# Reshaping a nanobody against HPr

The target is an HPr family phosphocarrier protein from Candidatus Poseidoniia.

Target sequence: MAVENLVTVTNPVGLHARPVAQIVELARSLEVVITINKGETVGHGHSTLSMLAMGVVTGDEVVVRATGKDAEIAVQEVLAVLTSREPS

Starting nanobody, numbered sequentially along the chain: QVQLQESGGGLVQAGGSLRLSCAASGTIGIVLLRGWYRQAPGKERELVAGIFQGGSTKYADSVKGRFTISRDNAKNTVYLQMNSLKPEDTAVYYCAVRELDRDDYSRVDYYWGQGTQVTVSS

Backbone model:
Amino acid sequence: MAVENLVTVTNPVGLHARPVAQIVELARSLEVVITINKGETVGHGHSTLSMLAMGVVTGDEVVVRATGKDAEIAVQEVLAVLTSREPS
Amino acid sequence: QVQLQESGGGLVQAGGSLRLSCAASGTIGIVLLRGWYRQAPGKERELVAGIFQGGSTKYADSVKGRFTISRDNAKNTVYLQMNSLKPEDTAVYYCAVRELDRDDYSRVDYYWGQGTQVTVSS
Repeated sequence: MAVENLVTVTNPVGLHARPVAQIVELARSLEVVITINKGETVGHGHSTLSMLAMGVVTGDEVVVRATGKDAEIAVQEVLAVLTSREPS
Repeated sequence: QVQLQESGGGLVQAGGSLRLSCAASGTIGIVLLRGWYRQAPGKERELVAGIFQGGSTKYADSVKGRFTISRDNAKNTVYLQMNSLKPEDTAVYYCAVRELDRDDYSRVDYYWGQGTQVTVSS
């Protein structure tokens, strides 16, 4: 199963260390492969460094993609992380 | 540290219902997942139901449609409603919390309750 969604990052810290760690743990907990795209730049949900290196900030648009049995859960939870209003 | 208190287990006849509760106390980090695992004799511990930070739920295939996980954030408690119970649901049920360490995001901490026995007789 493959799921994707375009989202504007409204998390006030962007794709900072805490949101990245939350996404890495989702990738570990679910039967899924997660990727995030900002244009041609790709972050992998299993890789902290790849996601931090993307340079995603508040206001950026990204495509969240997931494939696998848990793809719908993964996309929904990653969207929740990227749109969370909780400060870091 | 997080402490978990399970309640609600017991003996029930097949077709019956039980509701498990898990209250968390102590210092709580960034919660990643709250849920229930079970371990039957001779089997490995398996995830039964989990609720993620954003509210999404995941269930083992064997319990879908019969079990419902929910949470009450004000009471720091999660619940597992178990309906249409079968003898194969007999196991020790463990409340679990998975947290991201506040000071070291490379570290994930796992906390477990002591376990509560659920026995479903035919």

All structures here are computer models, so read every binding effect as a prediction rather than a measurement.

## Variant 1

How does the nanobody fare with Ile30→Val + Ser56→Tyr + Arg98→Ser + Tyr105→Asn, compared with the start? Ile30 touches target Arg18, and Ser56 hydrogen-bonds to target Glu77. Arg98 salt-bridges target Glu25 and bonds to Ser29, while Tyr105 lies against target Ala17, Arg18 and Ala21.

Prediction: It fares far worse, with no reliable binding pose. Several anchors change at once, so none can be singled out. The starting sequence remains the working design.

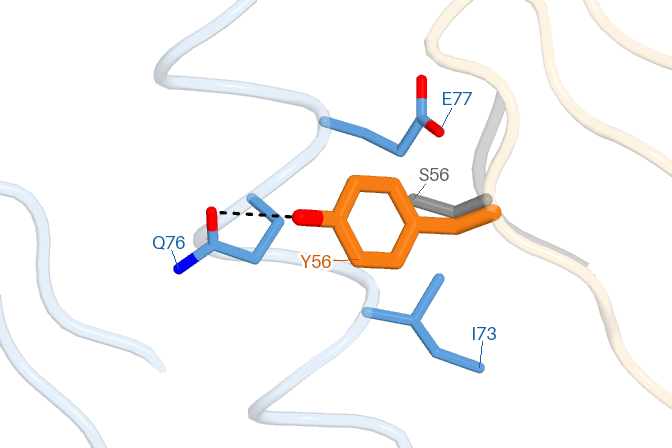
Ser56→Tyr beside Ile73, Gln76 and Glu77, with the old side chain gray, the new one orange and target residues blue. Only one of the repeated predictions is pictured each time, with dashes for its possible hydrogen bonds; the text follows the consensus of the predictions, so the two can differ.

## Variant 2

What does Gln53→Arg + Ser106→Asn do to affinity? Gln53, in CDR2, only grazes target Gln22 and Glu77; Ser106, in CDR3, has no lasting contact.

Prediction: It leaves affinity about the same. Arg53 lands near the similarly charged target Arg18, Asn106 finds no partner, and binder Leu32 slips off target Gln22. Nothing useful appears to be added, and neither substitution is kept.

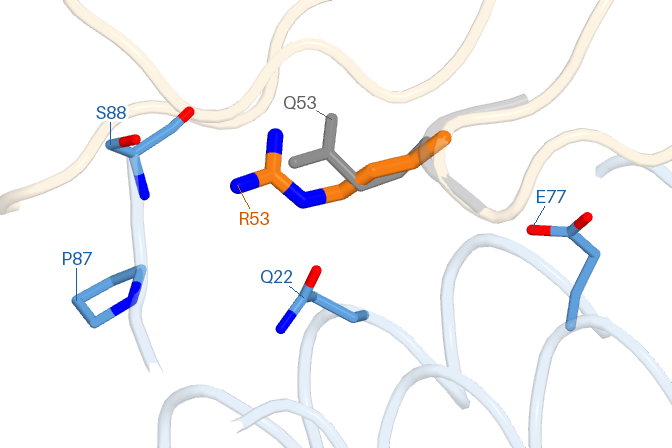
Gln53→Arg with target Gln22, Glu77, Pro87 and Ser88.

## Variant 3

If we introduce Gln53→Arg + Gly54→Tyr + Arg102→Lys, does binding go down? Gln53 is marginal, Gly54 makes a backbone hydrogen bond to target Glu77, and Arg102 has no steady partner.

Prediction: No, it goes up, and this becomes the working design. Tyr54 keeps the backbone bond, covers target Glu77, Ala80, Val81, Ser84 and Glu86, and hydrogen-bonds to Gln22 and Glu86. Arg53, still near target Arg18, salt-bridges Glu86, and binder Lys58 gains a bridge to target Glu31. Lys102 stays free. Since Arg53 brought no gain in variant 2, the likeliest contributor is the ring covering surface that glycine could not reach.

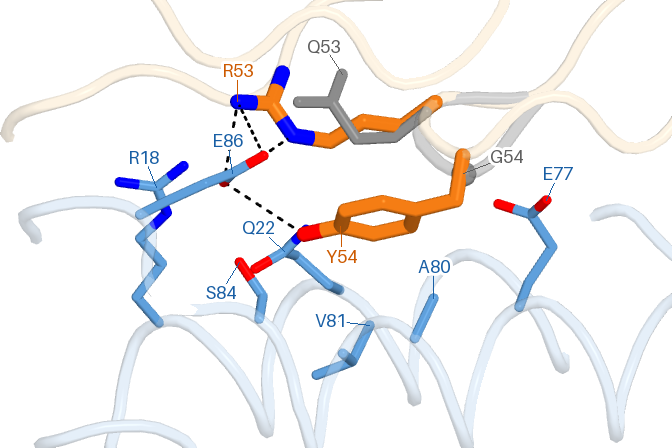
Gly54→Tyr and Gln53→Arg among target Arg18, Gln22, Glu77, Ala80, Val81, Ser84 and Glu86.

## Variant 4

Is Asp101→Gly + Ser106→Asn enhancing, neutral or detrimental? Neither CDR3 residue touches the target consistently.

Prediction: Detrimental, so the pair is dropped. The replacements make no steady contact either, which leaves the loss unexplained by the interface.

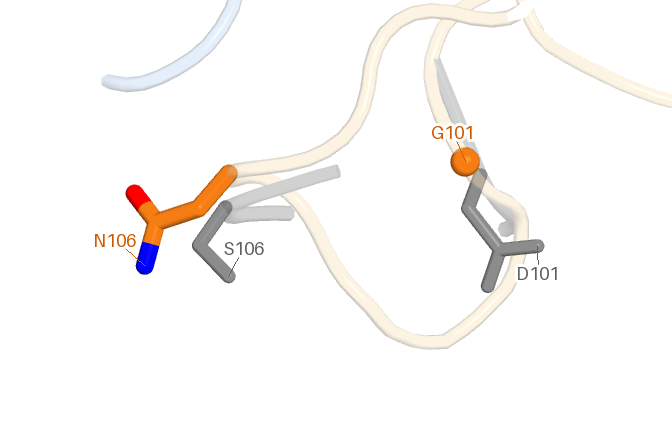
Ser106→Asn and Asp101→Gly, with no target residue near enough to draw.

## Variant 5

Does Ser56→Phe + Leu100→Phe tend to improve or spoil binding? Ser56 bonds to target Glu77 through side chain and backbone, and Leu100 rests on target Ala21.

Prediction: It spoils binding badly, and no convincing complex forms. Phenylalanine lacks serine's hydroxyl, and either ring may be too bulky for its site. Both are discarded.

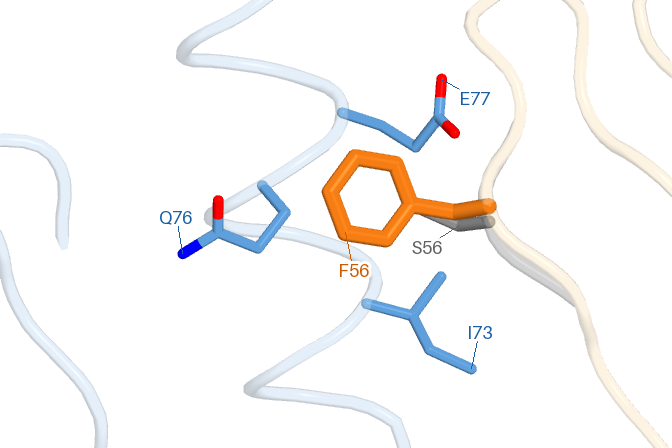
Ser56→Phe near target Ile73, Gln76 and Glu77.

## Variant 6

Does Tyr54→His + Ser56→Pro hold the target more tightly? Both original residues bond to target Glu77, and Tyr54 also spreads over Ala80, Val81, Ser84 and Glu86.

Prediction: Seemingly not; its grip loosens greatly. His54 bonds to target Glu77 and reaches Ala80 but covers less surface. Pro56 touches target Ile73, Gln76 and Glu77, yet has neither a hydroxyl nor a backbone NH to donate. Binder Gly55 also loses its bond to Glu77. Weaker anchoring of CDR2 is a plausible cause, and the working design stands.

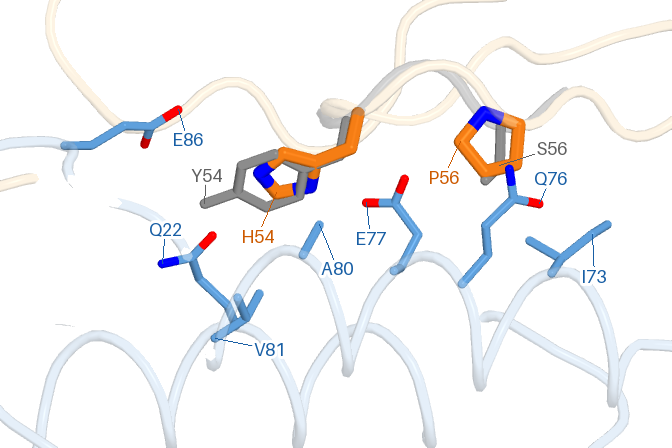
Tyr54→His and Ser56→Pro with target Gln22, Ile73, Gln76, Glu77, Ala80, Val81 and Glu86.

## Variant 7

How does Leu100→Arg + Tyr105→Ile compare with the working design? Leu100 contacts target Ala21, and Tyr105 leans on target Ala17 and Arg18.

Prediction: It fares much worse and is set aside. The model finds no trustworthy pose. A positive charge near target Arg18 could be unwelcome, though the loss of the tyrosine may matter too.

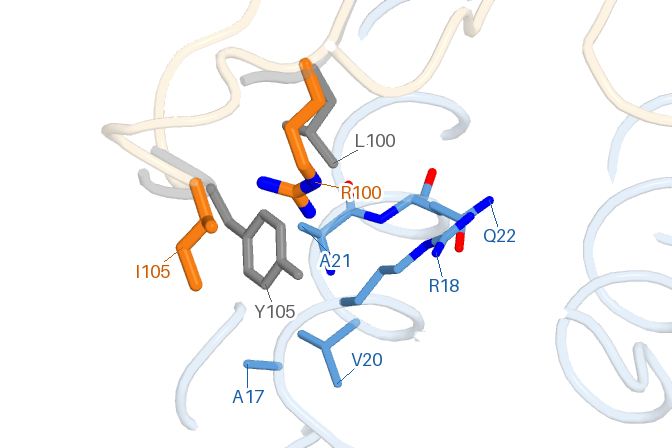
Leu100→Arg and Tyr105→Ile, overlaid on the earlier design's pose, beside target Ala17, Arg18, Val20, Ala21 and Gln22.

## Variant 8

What happens to affinity with Tyr105→Asp + Ser106→Asn? Tyr105 sits against target Ala17 and Arg18, while Ser106 is unengaged.

Prediction: It rises, and both substitutions join the working design. Asp105 keeps those contacts and adds a salt bridge to target Arg18; Asn106 remains unengaged. Binder Arg53 now bonds to target Gln22 and the Pro87 backbone, and binder Leu100 meets Arg18. Meanwhile binder Ile30 loses its packing on Arg18, and Tyr54 its bond to Gln22. Pairing an acid with the target's arginine probably helps, although Asp105 is not tested alone.

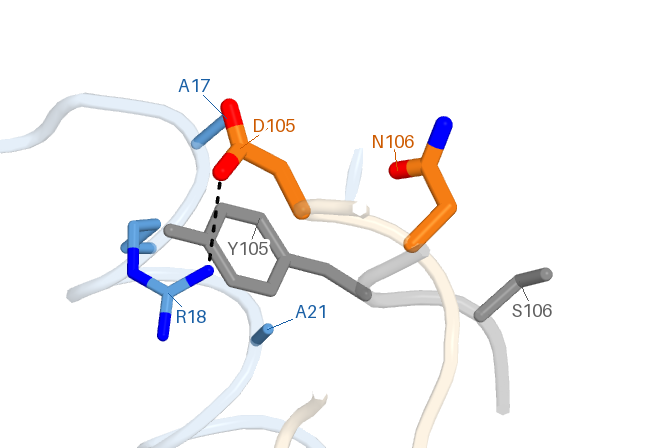
Tyr105→Asp and Ser106→Asn with target Ala17, Arg18 and Ala21.

## Variant 9

Does binding drop with Ile30→Tyr + Phe52→Tyr + Arg53→Gln + Tyr54→Trp? Ile30 is peripheral, whereas Phe52 nestles against target Leu26, Ser29, Leu30, Ile73 and Glu77. Arg53 bonds to target Gln22 and Pro87, and Tyr54 covers target Glu77, Ala80, Val81 and Ser84.

Prediction: Yes, steeply, and the variant is dropped. With no dependable pose we can only speculate: a hydroxyl may sit poorly in the greasy patch under position 52, or tryptophan may crowd position 54.

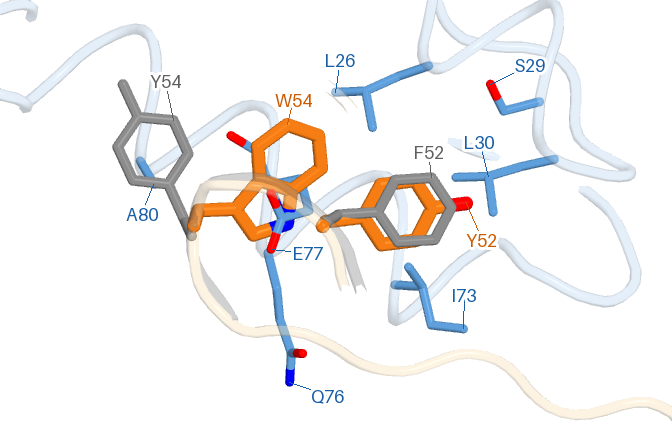
Tyr54→Trp and Phe52→Tyr, overlaid on the earlier design's pose, with target Leu26, Ser29, Leu30, Ile73, Gln76, Glu77 and Ala80.

## Variant 10

Would you class Arg53→Glu + Tyr54→Leu + Asp105→Asn as enhancing, neutral or detrimental? Arg53 bonds to target Gln22 and Pro87, Tyr54 lies along the target helix bearing Ala80, and Asp105 pairs with target Arg18.

Prediction: Strongly detrimental, with no credible docking, so nothing is kept. The variant puts an acid near target Glu86, removes a broad ring and neutralizes the partner of Arg18. Any of these could contribute.

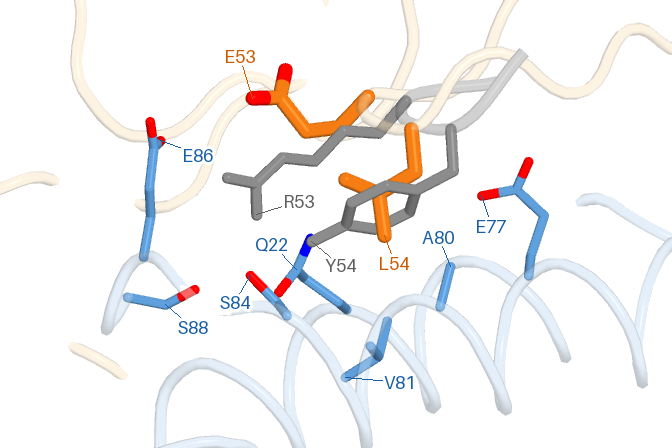
Tyr54→Leu and Arg53→Glu among target Gln22, Glu77, Ala80, Val81, Ser84, Glu86 and Ser88.

## Variant 11

Is binding improved or spoiled by Ser56→Lys + Lys102→Arg? Ser56 hydrogen-bonds to target Gln76 and Glu77, and Lys102 merely brushes target Arg18.

Prediction: It tends to be spoiled, and the working design stays. Lys56 keeps the backbone bond and touches target Ile73, Gln76 and Glu77, but loses the side-chain bonds and forms no salt bridge. Arg102 stays marginal. A short hydroxyl apparently serves this glutamate better than a long, oppositely charged chain.

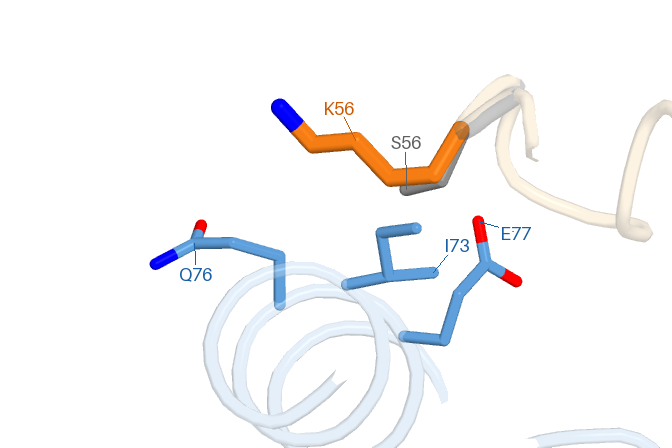
Ser56→Lys beside target Ile73, Gln76 and Glu77.

## Variant 12

Does Leu32→Ile + Phe52→Met + Asp104→Gly tighten the grip? Leu32, in CDR1, rests on target Gln22 and Glu25, Phe52 occupies the target's Leu26, Leu30 and Ile73 patch, and Asp104 hardly reaches target Arg18.

Prediction: Seemingly not; the grip is far looser, and the variant is discarded. Ile32 loses target Gln22, which binder Ile30 picks up. Met52 retains most contacts except target Ser29, and Gly104 remains marginal. Binder Arg53 loses its hydrogen bonds, and Asp105 leaves target Ala17. Shape may matter here as much as hydrophobicity.

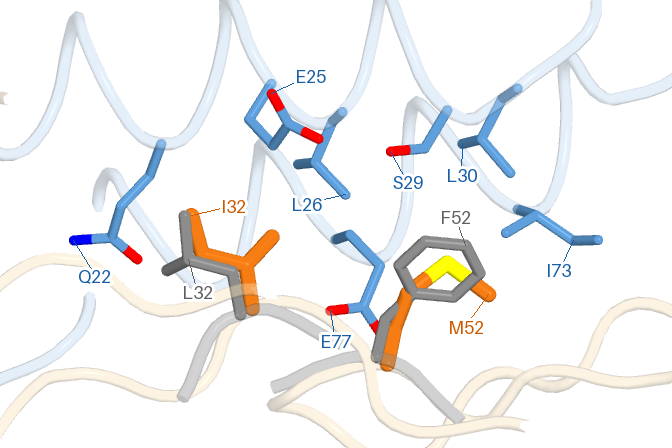
Phe52→Met and Leu32→Ile with target Gln22, Glu25, Leu26, Ser29, Leu30, Ile73 and Glu77.

## Variant 13

How does Ile30→Leu + Leu100→Phe + Asp101→Tyr + Asp103→Tyr fare? Ile30 skims target Arg18, Pro87 and Ser88. Leu100 presses on target Arg18, Asp101 makes a backbone bond with it, and Asp103 is free.

Prediction: Far worse, so it is not adopted. Leu30 and Phe100 both contact target Arg18 and Gln22, with Phe100 also reaching Ala21, but neither tyrosine engages. The backbone bond at 101 and the hydrogen bonds of binder Arg53 disappear. Added bulk around target Gln22 may displace more useful polar contacts.

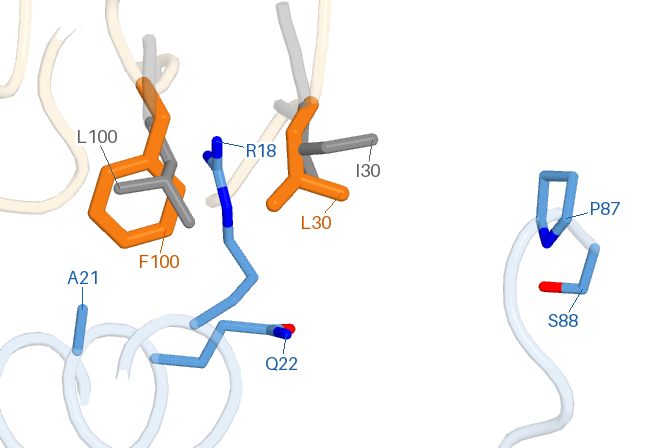
Leu100→Phe and Ile30→Leu near target Arg18, Ala21, Gln22, Pro87 and Ser88.

## Variant 14

What does Leu33→Phe + Asp101→Gly + Asp103→Val + Tyr110→Gln do to affinity? Leu33 grazes target Ser29, Asp101 has its backbone bond with target Arg18, and Asp103 has no partner. Tyr110 lies on target Glu25 and hydrogen-bonds to it.

Prediction: It raises affinity, and all four enter the working design. Gly101 preserves the backbone bond, and binder Lys102 adds another to target Arg18. Val103 makes only glancing contact, while Phe33 and Gln110 make no steady one. Binder Lys58 gains target Ile73, but Asp105 loses packing and Arg98 nears the like-charged target Arg28.

These contacts do not clearly explain the gain. CDR3 may settle better around Arg18, but Gly101 also appeared in the weaker variant 4, so context seems to matter.

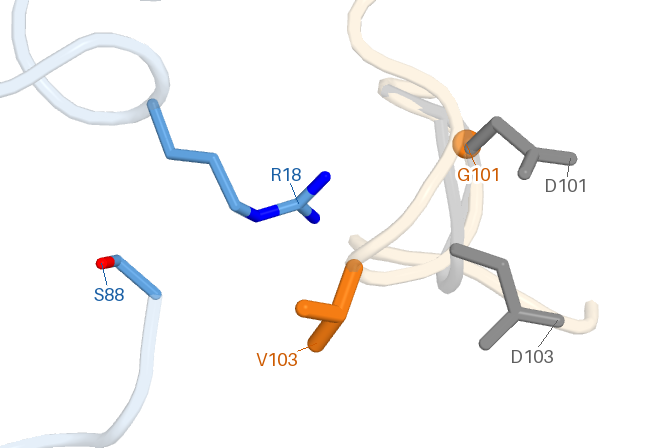
Asp101→Gly and Asp103→Val with target Arg18 and Ser88.

## Variant 15

If we make Tyr54→Gly + Lys102→Ala + Val103→Tyr + Asp105→Tyr, does binding go down? Tyr54 covers target Glu77, Ala80, Val81 and Ser84. Lys102 and Asp105 make backbone bonds with target Arg18, which Val103 just brushes.

Prediction: Yes, it drops, and the working design is retained. Gly54 keeps only its backbone bond to target Glu77. Ala102 and Tyr103 are unengaged, while Tyr105 settles on target Ala17, Arg18 and Ala21. Binder Arg53 loses its bond to target Gln22, and Lys58 its bridge to Glu31. Undoing substitutions from variants 3 and 8 plausibly gives back some of their benefit.

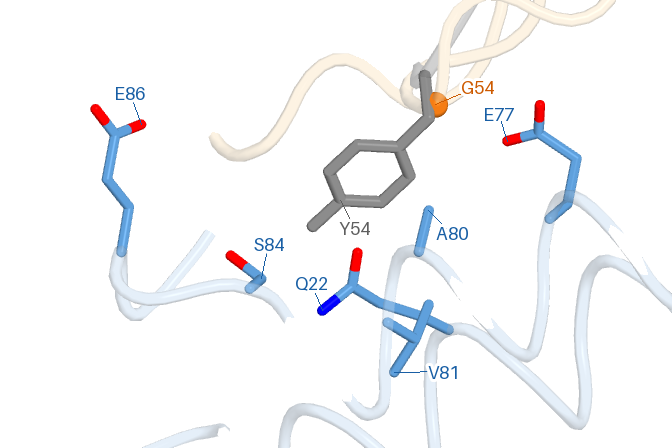
Tyr54→Gly with target Gln22, Glu77, Ala80, Val81, Ser84 and Glu86.

## Variant 16

Enhancing, neutral or detrimental: which describes Gly55→Leu + Ser56→Arg? Gly55 scarcely touches target Glu77, while Ser56 bonds to it and to Gln76.

Prediction: Severely detrimental, and the pair is dropped. No well-defined complex emerges. This stretch of CDR2 runs close to the target helix and may lack room for two large side chains.

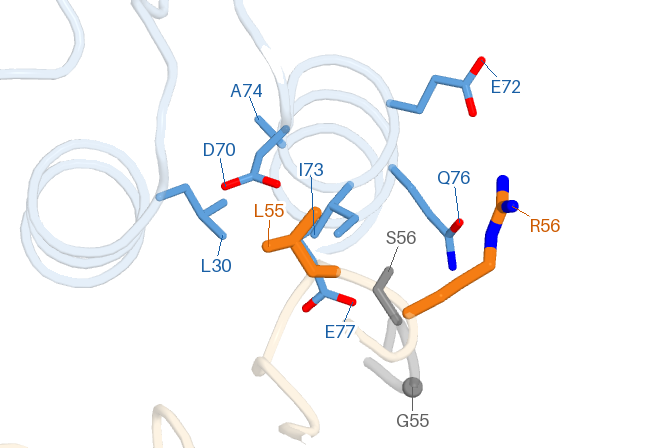
Ser56→Arg and Gly55→Leu, overlaid on the earlier design's pose, with target Leu30, Asp70, Glu72, Ile73, Ala74, Gln76 and Glu77.

## Variant 17

Does Thr57→Asp + Arg98→Ser + Val108→Ile help or harm binding? Thr57 grazes target Ile73. Arg98 salt-bridges target Glu25, despite the nearby Arg28, and Val108 rests on that same glutamate.

Prediction: It tends to harm binding and is not kept. Asp57 stays peripheral and Ile108 adds target Ala21, but Ser98 hardly reaches Glu25. The lost salt bridge probably outweighs any relief from charge repulsion.

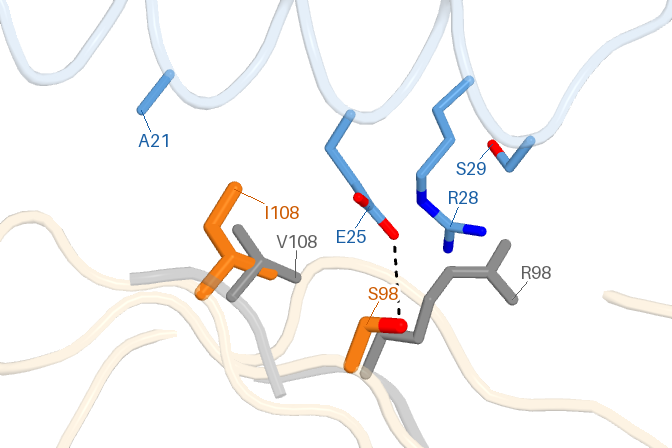
Arg98→Ser and Val108→Ile beside target Ala21, Glu25, Arg28 and Ser29.

## Variant 18

Does Leu32→His + Tyr54→Phe hold on more tightly? Leu32 contacts target Gln22 and Glu25, and Tyr54 spans target Glu77, Ala80, Val81 and Ser84.

Prediction: Seemingly not; the hold weakens greatly, and the working design stands. Phe54 retains tyrosine's contacts and His32 even adds target Leu26, so contacts alone do not explain the fall. Burying a polar histidine may be costly, or tyrosine's hydroxyl may matter more than it appears.

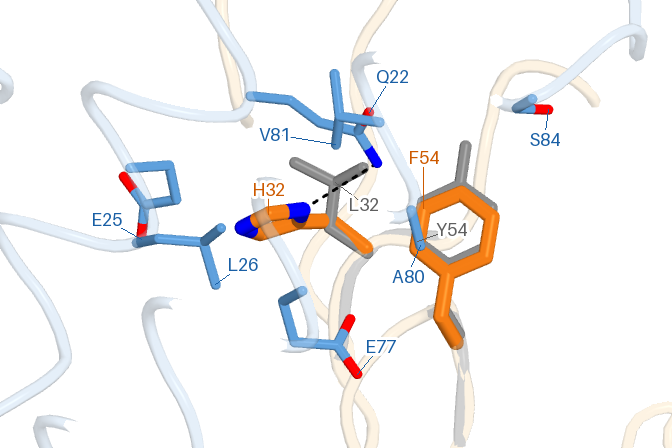
Tyr54→Phe and Leu32→His with target Gln22, Glu25, Leu26, Glu77, Ala80, Val81 and Ser84.

## Variant 19

How does Phe52→Val + Leu100→Tyr measure up against the working design? Phe52 contacts target Leu26, Leu30, Ile73 and Glu77, and Leu100 lies on target Arg18.

Prediction: It fares far worse and is discarded. Val52 no longer reaches target Leu30 or Ile73. Tyr100 bonds to target Gln22 and the Arg18 backbone, but binder Gly101 and Lys102 lose their bonds to Arg18. An underfilled hydrophobic patch and a disturbed CDR3 could both contribute.

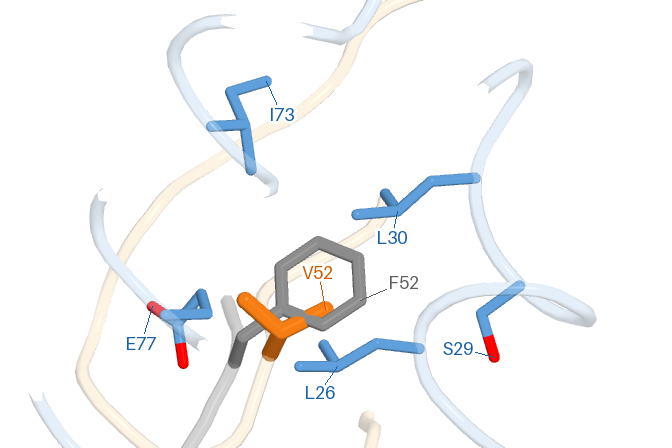
Phe52→Val with target Leu26, Ser29, Leu30, Ile73 and Glu77.

## What the target asks of a binder

The best design is variant 14, which carries forward the substitutions of variants 3 and 8. It is predicted to bind far better than the start, with a confidently modeled interface.

Final sequence: QVQLQESGGGLVQAGGSLRLSCAASGTIGIVLFRGWYRQAPGKERELVAGIFRYGSTKYADSVKGRFTISRDNAKNTVYLQMNSLKPEDTAVYYCAVRELGKVDDNRVDQYWGQGTQVTVSS

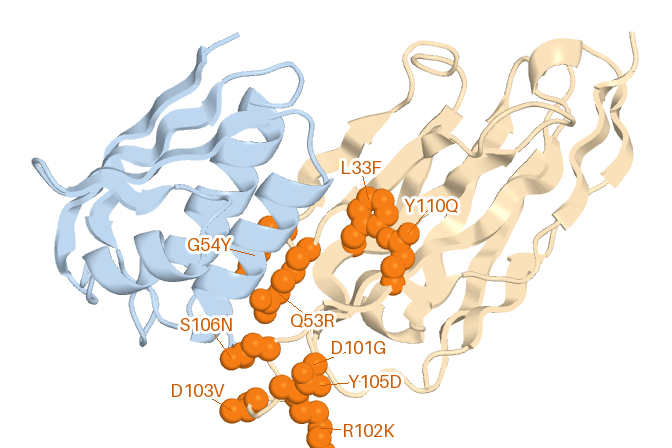
The final complex, with the target pale blue, the binder pale orange and side chains that differ from the start as orange spheres.

Because substitutions always come in groups, each preference is an inference. In CDR2, the predictions favor Phe52 on the target's hydrophobic Leu26, Leu30 and Ile73, tyrosine at 54 across target Ala80 and Val81, and a small hydroxyl at 56 for target Gln76 and Glu77. Leucine suits binder position 32, against target Gln22 and Glu25.

Around this core, the models favor complementary charges: binder Arg53 with target Glu86, Lys58 with Glu31 and Asp70, Asp61 with Lys69, and Arg98 with Glu25. Target Arg18 appears to want a close-fitting CDR3, with Leu100 against it, backbone bonds involving Gly101, Lys102 and Asp105, and a hydrogen bond from Asn106.

The predictions argue against replacing binder Phe52 or Tyr54, even with similar residues, against bulk or proline at 56, against rings or arginine at 100, and against giving up Arg98.